The target was glutamate racemase from an Oscillospiraceae bacterium, an enzyme that supplies D-glutamate for the cell wall. The sequence used, which may be one domain of the protein, was: MADSRAIGVFDSGLGGLTVAREIIKRLPNENIVYFGDTGRVPYGSRSRDTIKKYAAEDERFLLKHNVKLIVAACGTVSSVAGDAAKDLPVPYFEMVTHAAAAAVKATKNGRIGVIGTAATVESGSHKREILRLKPDAEVTACSCSLFVPLVEVGWYAADDIVVKETVKRYLKPIIEADCDTLILGCTHYPVLTGAVSSVLGNGVTLINPGVAVAGAVSDFLALNALNTENGAAGNHEFYVTDKPYKFKSLAAVLLGEDINEDKVKQVELDSL

The site lay on two helical stretches and their adjoining loops, where charged and aliphatic side chains mixed with exposed backbone. The binder was a 112-residue nanobody that started as: EVQLVESGGGLVQAGGSLRLSCVASGITIGDRSLAWYRQPPGNERDWVATIRNDNTFYADSVKGRFTVSRDNAKNTLYLQMNSLEPEDTATYYCWDRQSRIWGQGTLVTVSS

Folding the sequences together gives this model.
């Protein structure tokens, strides 16, 4: 019972393009509708109630586009909106569940690190899910407030001394705790994988939640016969709530390819 | 058989310096993750410093005073301890993450 409706992906801003990238790589024929709430970013500094309100508006926007499922790419939304799936009329995928499962599967010493925004860390959502799956796990979570700014200004080269020293400073608790697995709990953080790997060395497995979620979506579509009938590359549409031309170069980095400007549309905040 | 043997501990006055050595056998220390820990009398073992590849990490209580390094030719890990305080009194252990082997420890006593 094939289904050509798009996969809906939303994020607080452009960072969710790293998740869309992984979905496109895994499922190149599926249609994608991406919503980035660039007019109200960052979510990580907002109250829990405000984050939930914005996520509900983002979800309603995607539902108006007749999507067959929704992916909440935002690590912050995924952390504070844990029961959002109960009320949605389509399947819902968030980052925490799938990242935690991948980390539990990967760890050998039971010591799992999580890096993310302050809201993500304070929510405790990764820790709760990890402990639900592996009660004897030891979880170390730390916020890395300069990682998003670094990525957004184009500073992510693994051999850049400023990048490397910043990563060393933030990841000290991960070293101290002897973690062998680290969840990259923010959508921007996979861009820093080279620098993070350089600092942590071979003995730490990095979990990219976008990869984990893309796999989960792929398995779900196959199990339920909801794969598209498209025989060619899917159509990808991108919606943002601030002016789209401000973000072209950053969006290309995050998505890993140029975005066709005809496929980027601005959405009025009043219409949400 | 993997062995780590610490040396260089002793009695020193506050403000003084010591250099600890940890000689490895049965492994090549190369770019391995190696660490120093310390156990103050009657307390748990605390992390002090780690070296991984060319990167060094320090507990806040020792940052700026202690330096971890290694000499691959001598297969030896070092801990240079400057500006010692009575609170630094402990048995110091080296640890290899991959093998999970501890050394036997070397006692450092800092007198006021």
């Amino acid at each position: 019972m094939a289904d050509s409706r798009a996969i809906g992906v939303f994020d607080s801003g452009l960072g969710g393009l790293t998740v869309a990238r992984e979905i496109i790589k895994r499922l190149p024929n599926e249609n994608i509708v991406y919503f980035g709430d660039t007019g109200r970013v960052p979510y990580g500094s907002r109250s829990r109630d405000t984050i939930k309100k914005y996520a509900a508006e983002d979800e309603r926007f995607l539902l108006k586009h007749n999507v067959k499922l929704i992916v909440a790419a935002c690590g912050t939304v995924s952390s504070v909106a844990g029961d959002a799936a109960k009320d949605l009329p389509v399947p819902y995928f968030e980052m925490v569940t799938h990242a935690a499962a991948a980390a539990v599967k990967a760890t050998k010493n039971g010591r799992i690190g999580v890096i993310g925004t302050a809201a993500t860390v304070e929510s405790g959502s990764h820790k709760r899910e990890i402990l639900r799956l592996k009660p004897d796990a030891e979880v170390t979570a730390c916020s890395c407030s300069l990682f998003v700014p670094l990525v957004e200004v184009g500073w992510y080269a693994a051999d850049d001394i400023v990048v490397k020293e910043t990563v060393k400073r933030y990841l000290k608790p991960i070293i101290e705790a002897d973690c062998d697995t680290l969840i990259l709990g923010c959508t921007h953080y996979p861009v820093l994988t080279g620098a993070v790997s350089s600092v942590l060395g071979n003995g730490v497995t990095l979990i990219n939640p976008g990869v984990a979620v893309a796999g989960a979506v792929s398995d779900f579509l196959a199990l339920n016969a909801l794969n598209t009938e498209n025989g060619a590359a899917g159509n990808h549409e991108f919606y943002v709530t601030d002016k789209p031309y401000k973000f072209k170069s950053l969006a290309a980095v995050l998505l890993g390819e140029d975005i066709n400007e005809d496929k980027v549309k601005q959405v009025e905040l009043d219409s949400l | 058989e993997v062995q780590l043997v610490e040396s260089g501990g002793g009695l020193v006055q506050a403000g003084g310096s010591l250099r600890l050595s940890c000689v490895a056998s049965g492994i090549t220390i190369g770019d391995r993750s190696l660490a120093w820990y310390r156990q103050p009398p009657g307390n748990e073992r605390d992390w002090v410093a780690t070296i991984r590849n060319d990167n060094t990490f320090y507990a806040d209580s020792v940052k700026g005073r202690f330096t971890v390094s290694r000499d691959n030719a001598k297969n030896t890990l070092y801990l240079q301890m400057n500006s010692l305080e009575p609170e630094d009194t402990a048995t110091y252990y080296c640890w290899d993450r991959q093998s999970r082997i501890w050394g036997q420890g070397t006692l450092v006593t800092v007198s006021s």

Numbering runs sequentially along each chain rather than following an antibody scheme. Every structure and every effect on binding described here came from computation, with no experimental measurement. Each variant was compared with the parent sequence, meaning the best design up to that point.

The first variant was Asn55Gln, in the binder's CDR2. Asn55 lay against target Lys168 and hydrogen-bonded to the backbone of target Ser198. The substitution was predicted to destabilize the complex severely, and no reliable binding mode emerged. Glutamine keeps the amide but adds a methylene, so the site may have had little room for extra length.

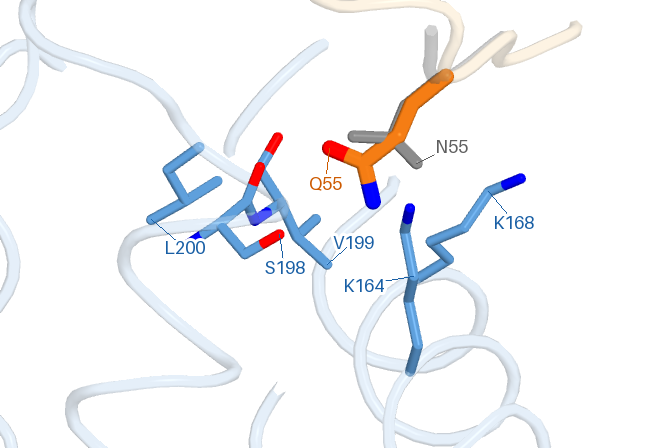
Asn55Gln placed in the parent's pose near target Lys168, Ser198 and Val199, with the old side chain gray, the new one orange and target residues blue. Dashes in these pictures mark polar contacts in a single prediction; some don't hold up in repeat predictions, and the text doesn't count them.

Gln98Asn shortened a CDR3 residue that had no persistent contact with the target. Predicted stability was essentially unchanged, and the parent sequence was kept. Asn98 made no lasting contact either, which probably explains why the swap mattered so little.

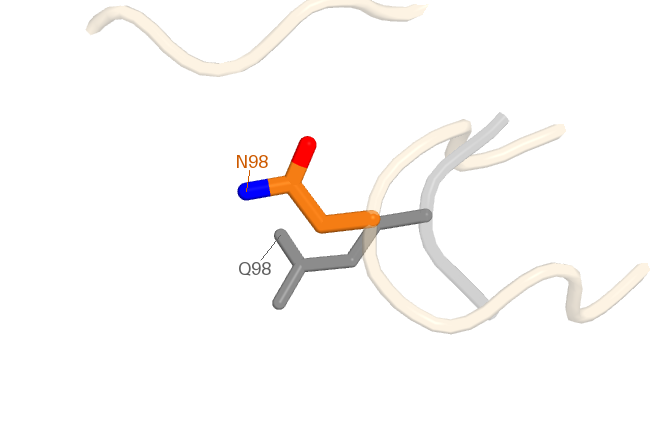
Gln98Asn, with no target residue near enough to show.

Tyr58Glu altered a CDR2 residue that hydrogen-bonded through its backbone to target Lys172. It was predicted to stabilize the complex and entered the parent sequence. Glu58 made the same backbone bond, so the contacts did not explain the gain. A negative charge may have suited the lysine-bearing helix, although no new salt bridge appeared.

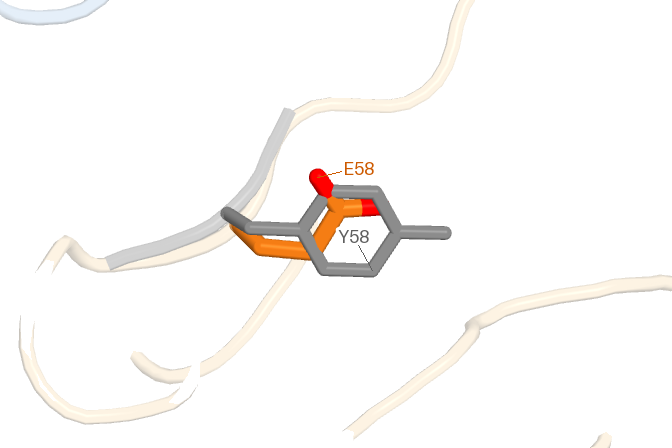
Tyr58Glu, with no target residue close enough to be drawn.

Asn55Asp and Phe57Met came together in CDR2. In the parent sequence, Asn55 rested on target Lys168, while Phe57 lay across Lys168, Lys172, Ile175 and Val199. A large destabilization was predicted, and the nanobody could not be placed with confidence. Aspartate lacks the amide's hydrogen-bond donor, and methionine lacks a flat ring to cover the aliphatic surface. Either loss could have been responsible.

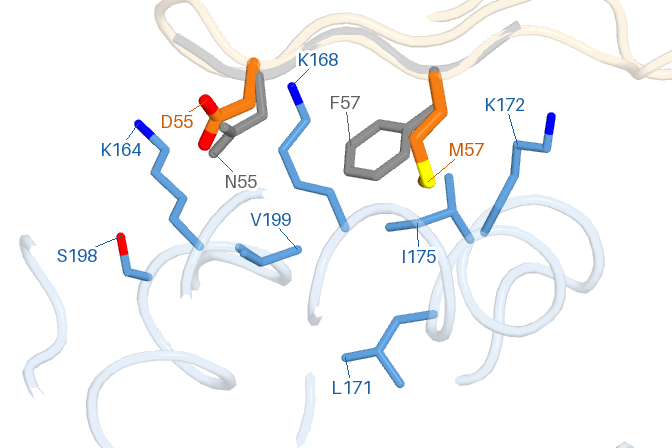
Asn55Asp and Phe57Met on the parent's pose, near target Lys168, Lys172, Ile175 and Val199.

The next variant combined Arg52Leu in CDR2 with Arg97His in CDR3. Arg52 touched target Ile175 and Leu200 and hydrogen-bonded to the Leu200 backbone. Arg97 formed a salt bridge with target Asp178 and hydrogen bonds to the backbones of Cys179 and Gly203. The pair was predicted to destabilize the complex greatly, leaving no dependable pose. Histidine is shorter than arginine and mostly neutral, so it probably could not sustain that network, but the two substitutions were not separated.

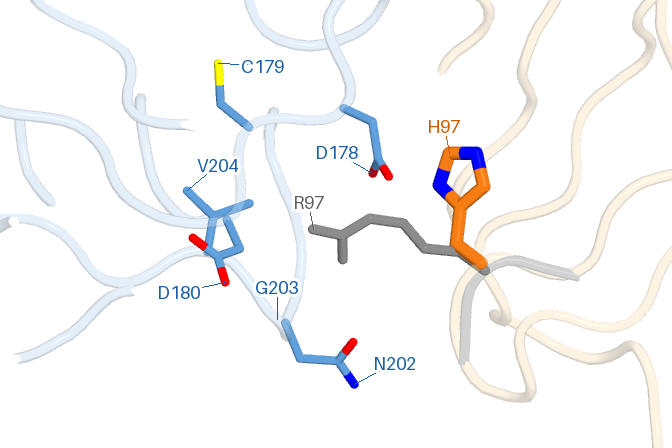
Arg97His on the parent's pose, beside target Asp178, Cys179 and Gly203.

Phe57Trp was then paired with Gln98Asn. Phe57 covered target Lys168, Lys172, Ile175 and Val199, whereas Gln98 had no steady partner. This variant was predicted to stabilize the complex, and both substitutions were carried forward. Trp57 kept all four packing partners and added a hydrogen bond to the Lys168 backbone. Binder Thr56 also gained a backbone hydrogen bond to Lys168, while Arg52 lost contact with Ile175. Asn98 still had no steady partner and had been neutral alone, so the broader indole, with its NH donor, was the likelier source of the gain.

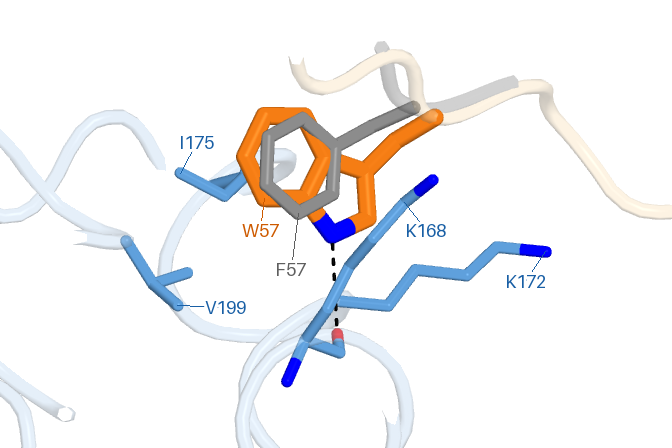
Phe57Trp among target Lys168, Lys172, Ile175 and Val199.

Asn55Arg and Trp95Tyr changed one residue that leaned on target Lys168 and another, in CDR3, that leaned on Asp178. The complex was predicted to be far less stable, and its geometry became uncertain. Arginine would have put a long, positive side chain beside a lysine, though the smaller ring at position 95 may also have contributed. All three replacements of Asn55 had now fared badly, which suggested a need for a short, neutral amide, although only glutamine was tried alone.

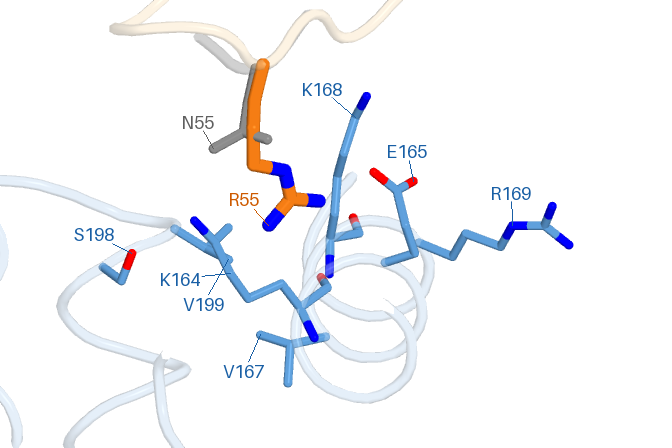
Asn55Arg on the parent's pose, near target Lys164, Lys168, Arg169 and Ser198.

Asp31Leu replaced a CDR1 residue with no regular target contact. The prediction was that it destabilized the complex, and it was dropped. Leu31 made no steady contact either, so the interface offered no explanation. Trading a charged side chain for a hydrophobic one may have affected the loop itself.

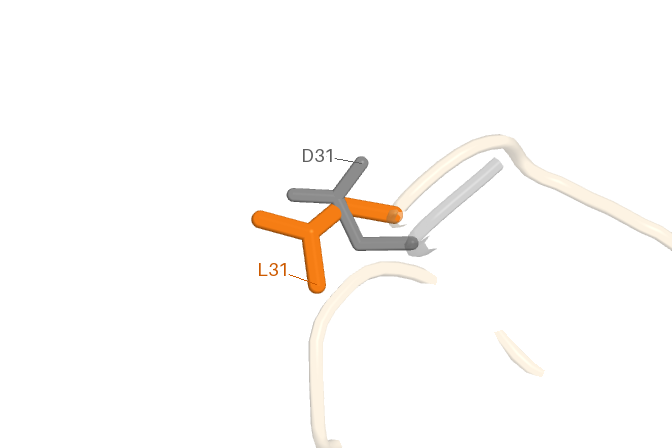
Asp31Leu, with no target residue within drawing range.

Asp54Glu in CDR2 was combined with Arg97Met. Asp54 had no consistent target partner, while Arg97 held Asp178 and the backbones of Cys179 and Gly203. Together they were predicted to destabilize the complex sharply, and no credible binding mode remained. Methionine offers much of arginine's length without its charge or donors, making it the more likely cause, though an effect of Glu54 on CDR2 could not be excluded.

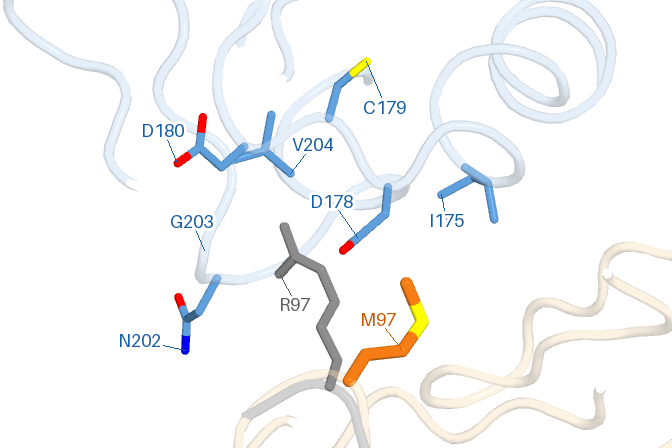
Arg97Met on the parent's pose, near target Ile175, Asp178, Cys179 and Gly203.

Another variant joined Asp31Leu to Arg97Met, again changing a residue without steady contacts alongside the arginine bound to target Asp178, Cys179 and Gly203. Predicted stability fell steeply, and the pose was unreliable. Asp31Leu alone had cost less, so the additional damage probably came from removing the arginine.

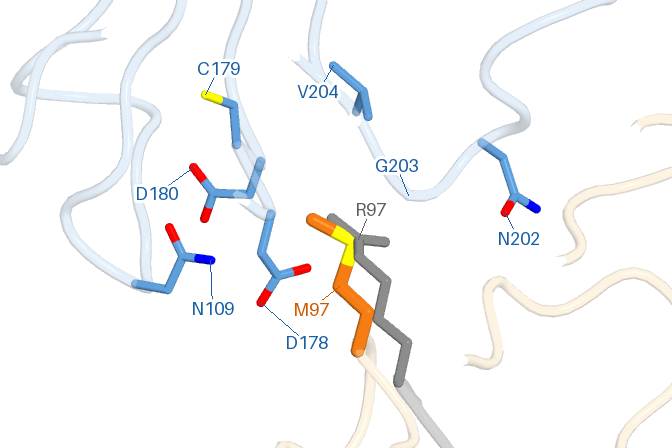
Arg97Met near target Asp178, Cys179, Asp180 and Gly203.

Arg52Asn and Arg97Gln exchanged both arginines for amides. Arg52 touched target Leu200 and bonded to its backbone, and Arg97 made its usual salt bridge and two backbone bonds. Strong destabilization was predicted, with no well-defined placement of the binder. Glutamine can donate hydrogen bonds, but it is shorter than arginine and cannot form a salt bridge. Arg97 was never changed alone, yet every variant lacking it had suffered a large loss, pointing to a need for its guanidinium group.

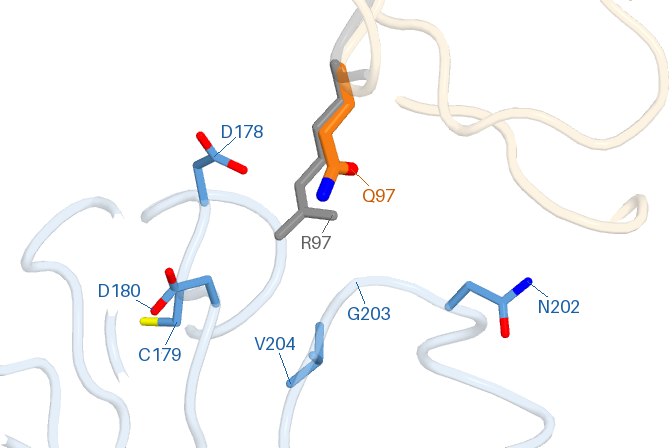
Arg97Gln on the parent's pose, beside target Asp178, Cys179 and Gly203.

Gly30Ser in CDR1 was tried with Arg52Ile. Gly30 had no stable contact, and Arg52 both packed against target Leu200 and bonded to its backbone. The combination was predicted to stabilize the complex and became the parent sequence. Ile52 kept the packing without the hydrogen bond, Ser30 made no steady contact, and binder Trp95 lost its contact with Asp178. A compact hydrophobic residue may have suited Leu200, or serine may have steadied CDR1, but neither was isolated. Arg52 was evidently replaceable, which fitted the idea that the earlier double-arginine losses arose mainly at position 97.

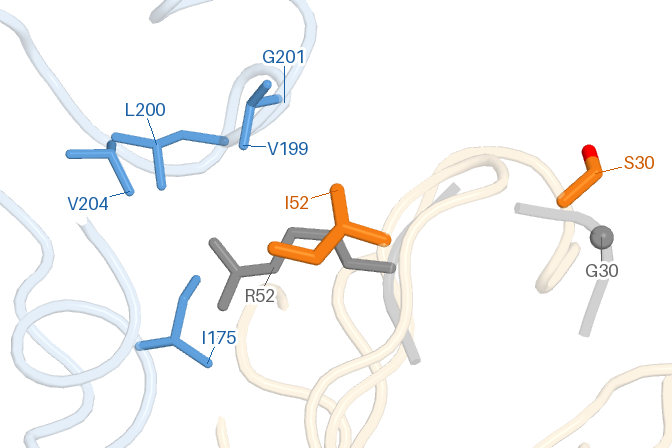
Gly30Ser and Arg52Ile, with target Ile175, Val199, Leu200 and Val204.

Trp57Phe restored the original ring where tryptophan covered target Lys168, Lys172, Ile175 and Val199 and bonded to the Lys168 backbone. The reversion was predicted to destabilize the complex, so Trp57 stayed. Phe57 retained the four packing partners, but the hydrogen bonds from positions 56 and 57 to Lys168 both disappeared. New links from binder Asn55 to the Ser198 backbone and from binder Arg100 to Asp178 apparently did not compensate. This single substitution supported crediting tryptophan for the earlier gain.

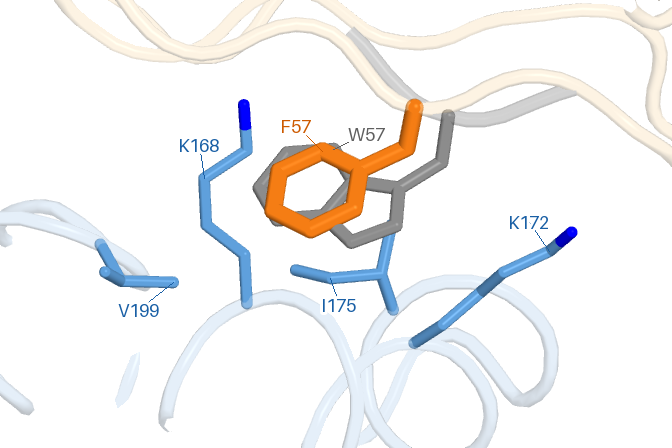
Trp57Phe against target Lys168, Lys172, Ile175 and Val199.

Trp57Tyr put a phenol in place of the indole that spanned those four target residues and bonded to Lys168. It was predicted to destabilize the complex by a wide margin. Tyr57 still touched Lys168, Ile175 and Val199, but it lost Lys172 and hydrogen-bonded to the Val199 backbone instead. Satisfying the hydroxyl may have drawn the ring out of position, suggesting that the placement of a donor mattered more than simply having one.

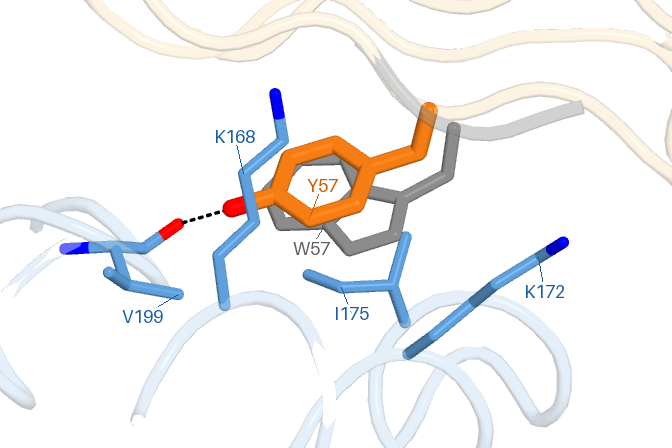
Trp57Tyr with target Lys168, Lys172, Ile175 and Val199.

The best design overall carried Gly30Ser, Arg52Ile, Phe57Trp, Tyr58Glu and Gln98Asn. It had a confidently modelled interface and was predicted to form a far more stable complex than the starting nanobody. Its sequence was: EVQLVESGGGLVQAGGSLRLSCVASGITISDRSLAWYRQPPGNERDWVATIINDNTWEADSVKGRFTVSRDNAKNTLYLQMNSLEPEDTATYYCWDRNSRIWGQGTLVTVSS

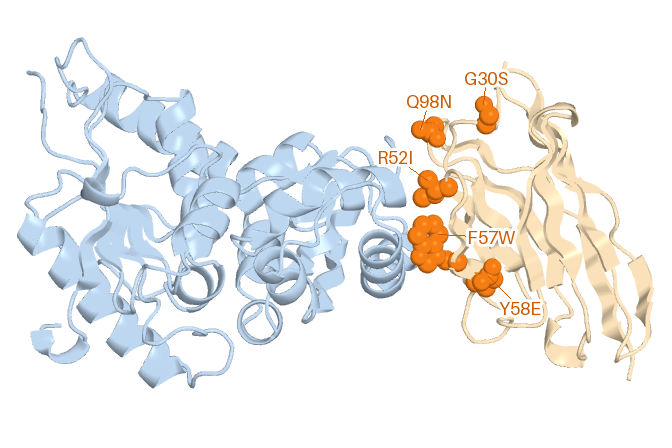
The whole final complex, with the target pale blue, the binder pale orange and side chains that differ from the start as orange spheres.

The predictions favored a binder with two main anchors. One was tryptophan at position 57, covering target Lys168, Lys172, Ile175 and Val199 while bonding to the Lys168 backbone. The other was arginine at 97, pairing with target Asp178 and donating to the backbones of Cys179 and Gly203. Around them, the models preferred asparagine at 55 and glutamate at 58, and accepted isoleucine at 52 against target Leu200.

Further support came from binder residues that were never varied. Trp47 lay on target Lys172 and Glu176, Thr50 on Ile175, and Asp60 paired with Lys172. Asn53 bonded to the Ser198 backbone and Thr56 to Lys168, while Arg100 touched Asn109 and paired with Asp180. The predictions argued against longer or charged residues at 55, smaller rings at 57 (especially tyrosine), leucine at 31, and giving up the arginine at 97.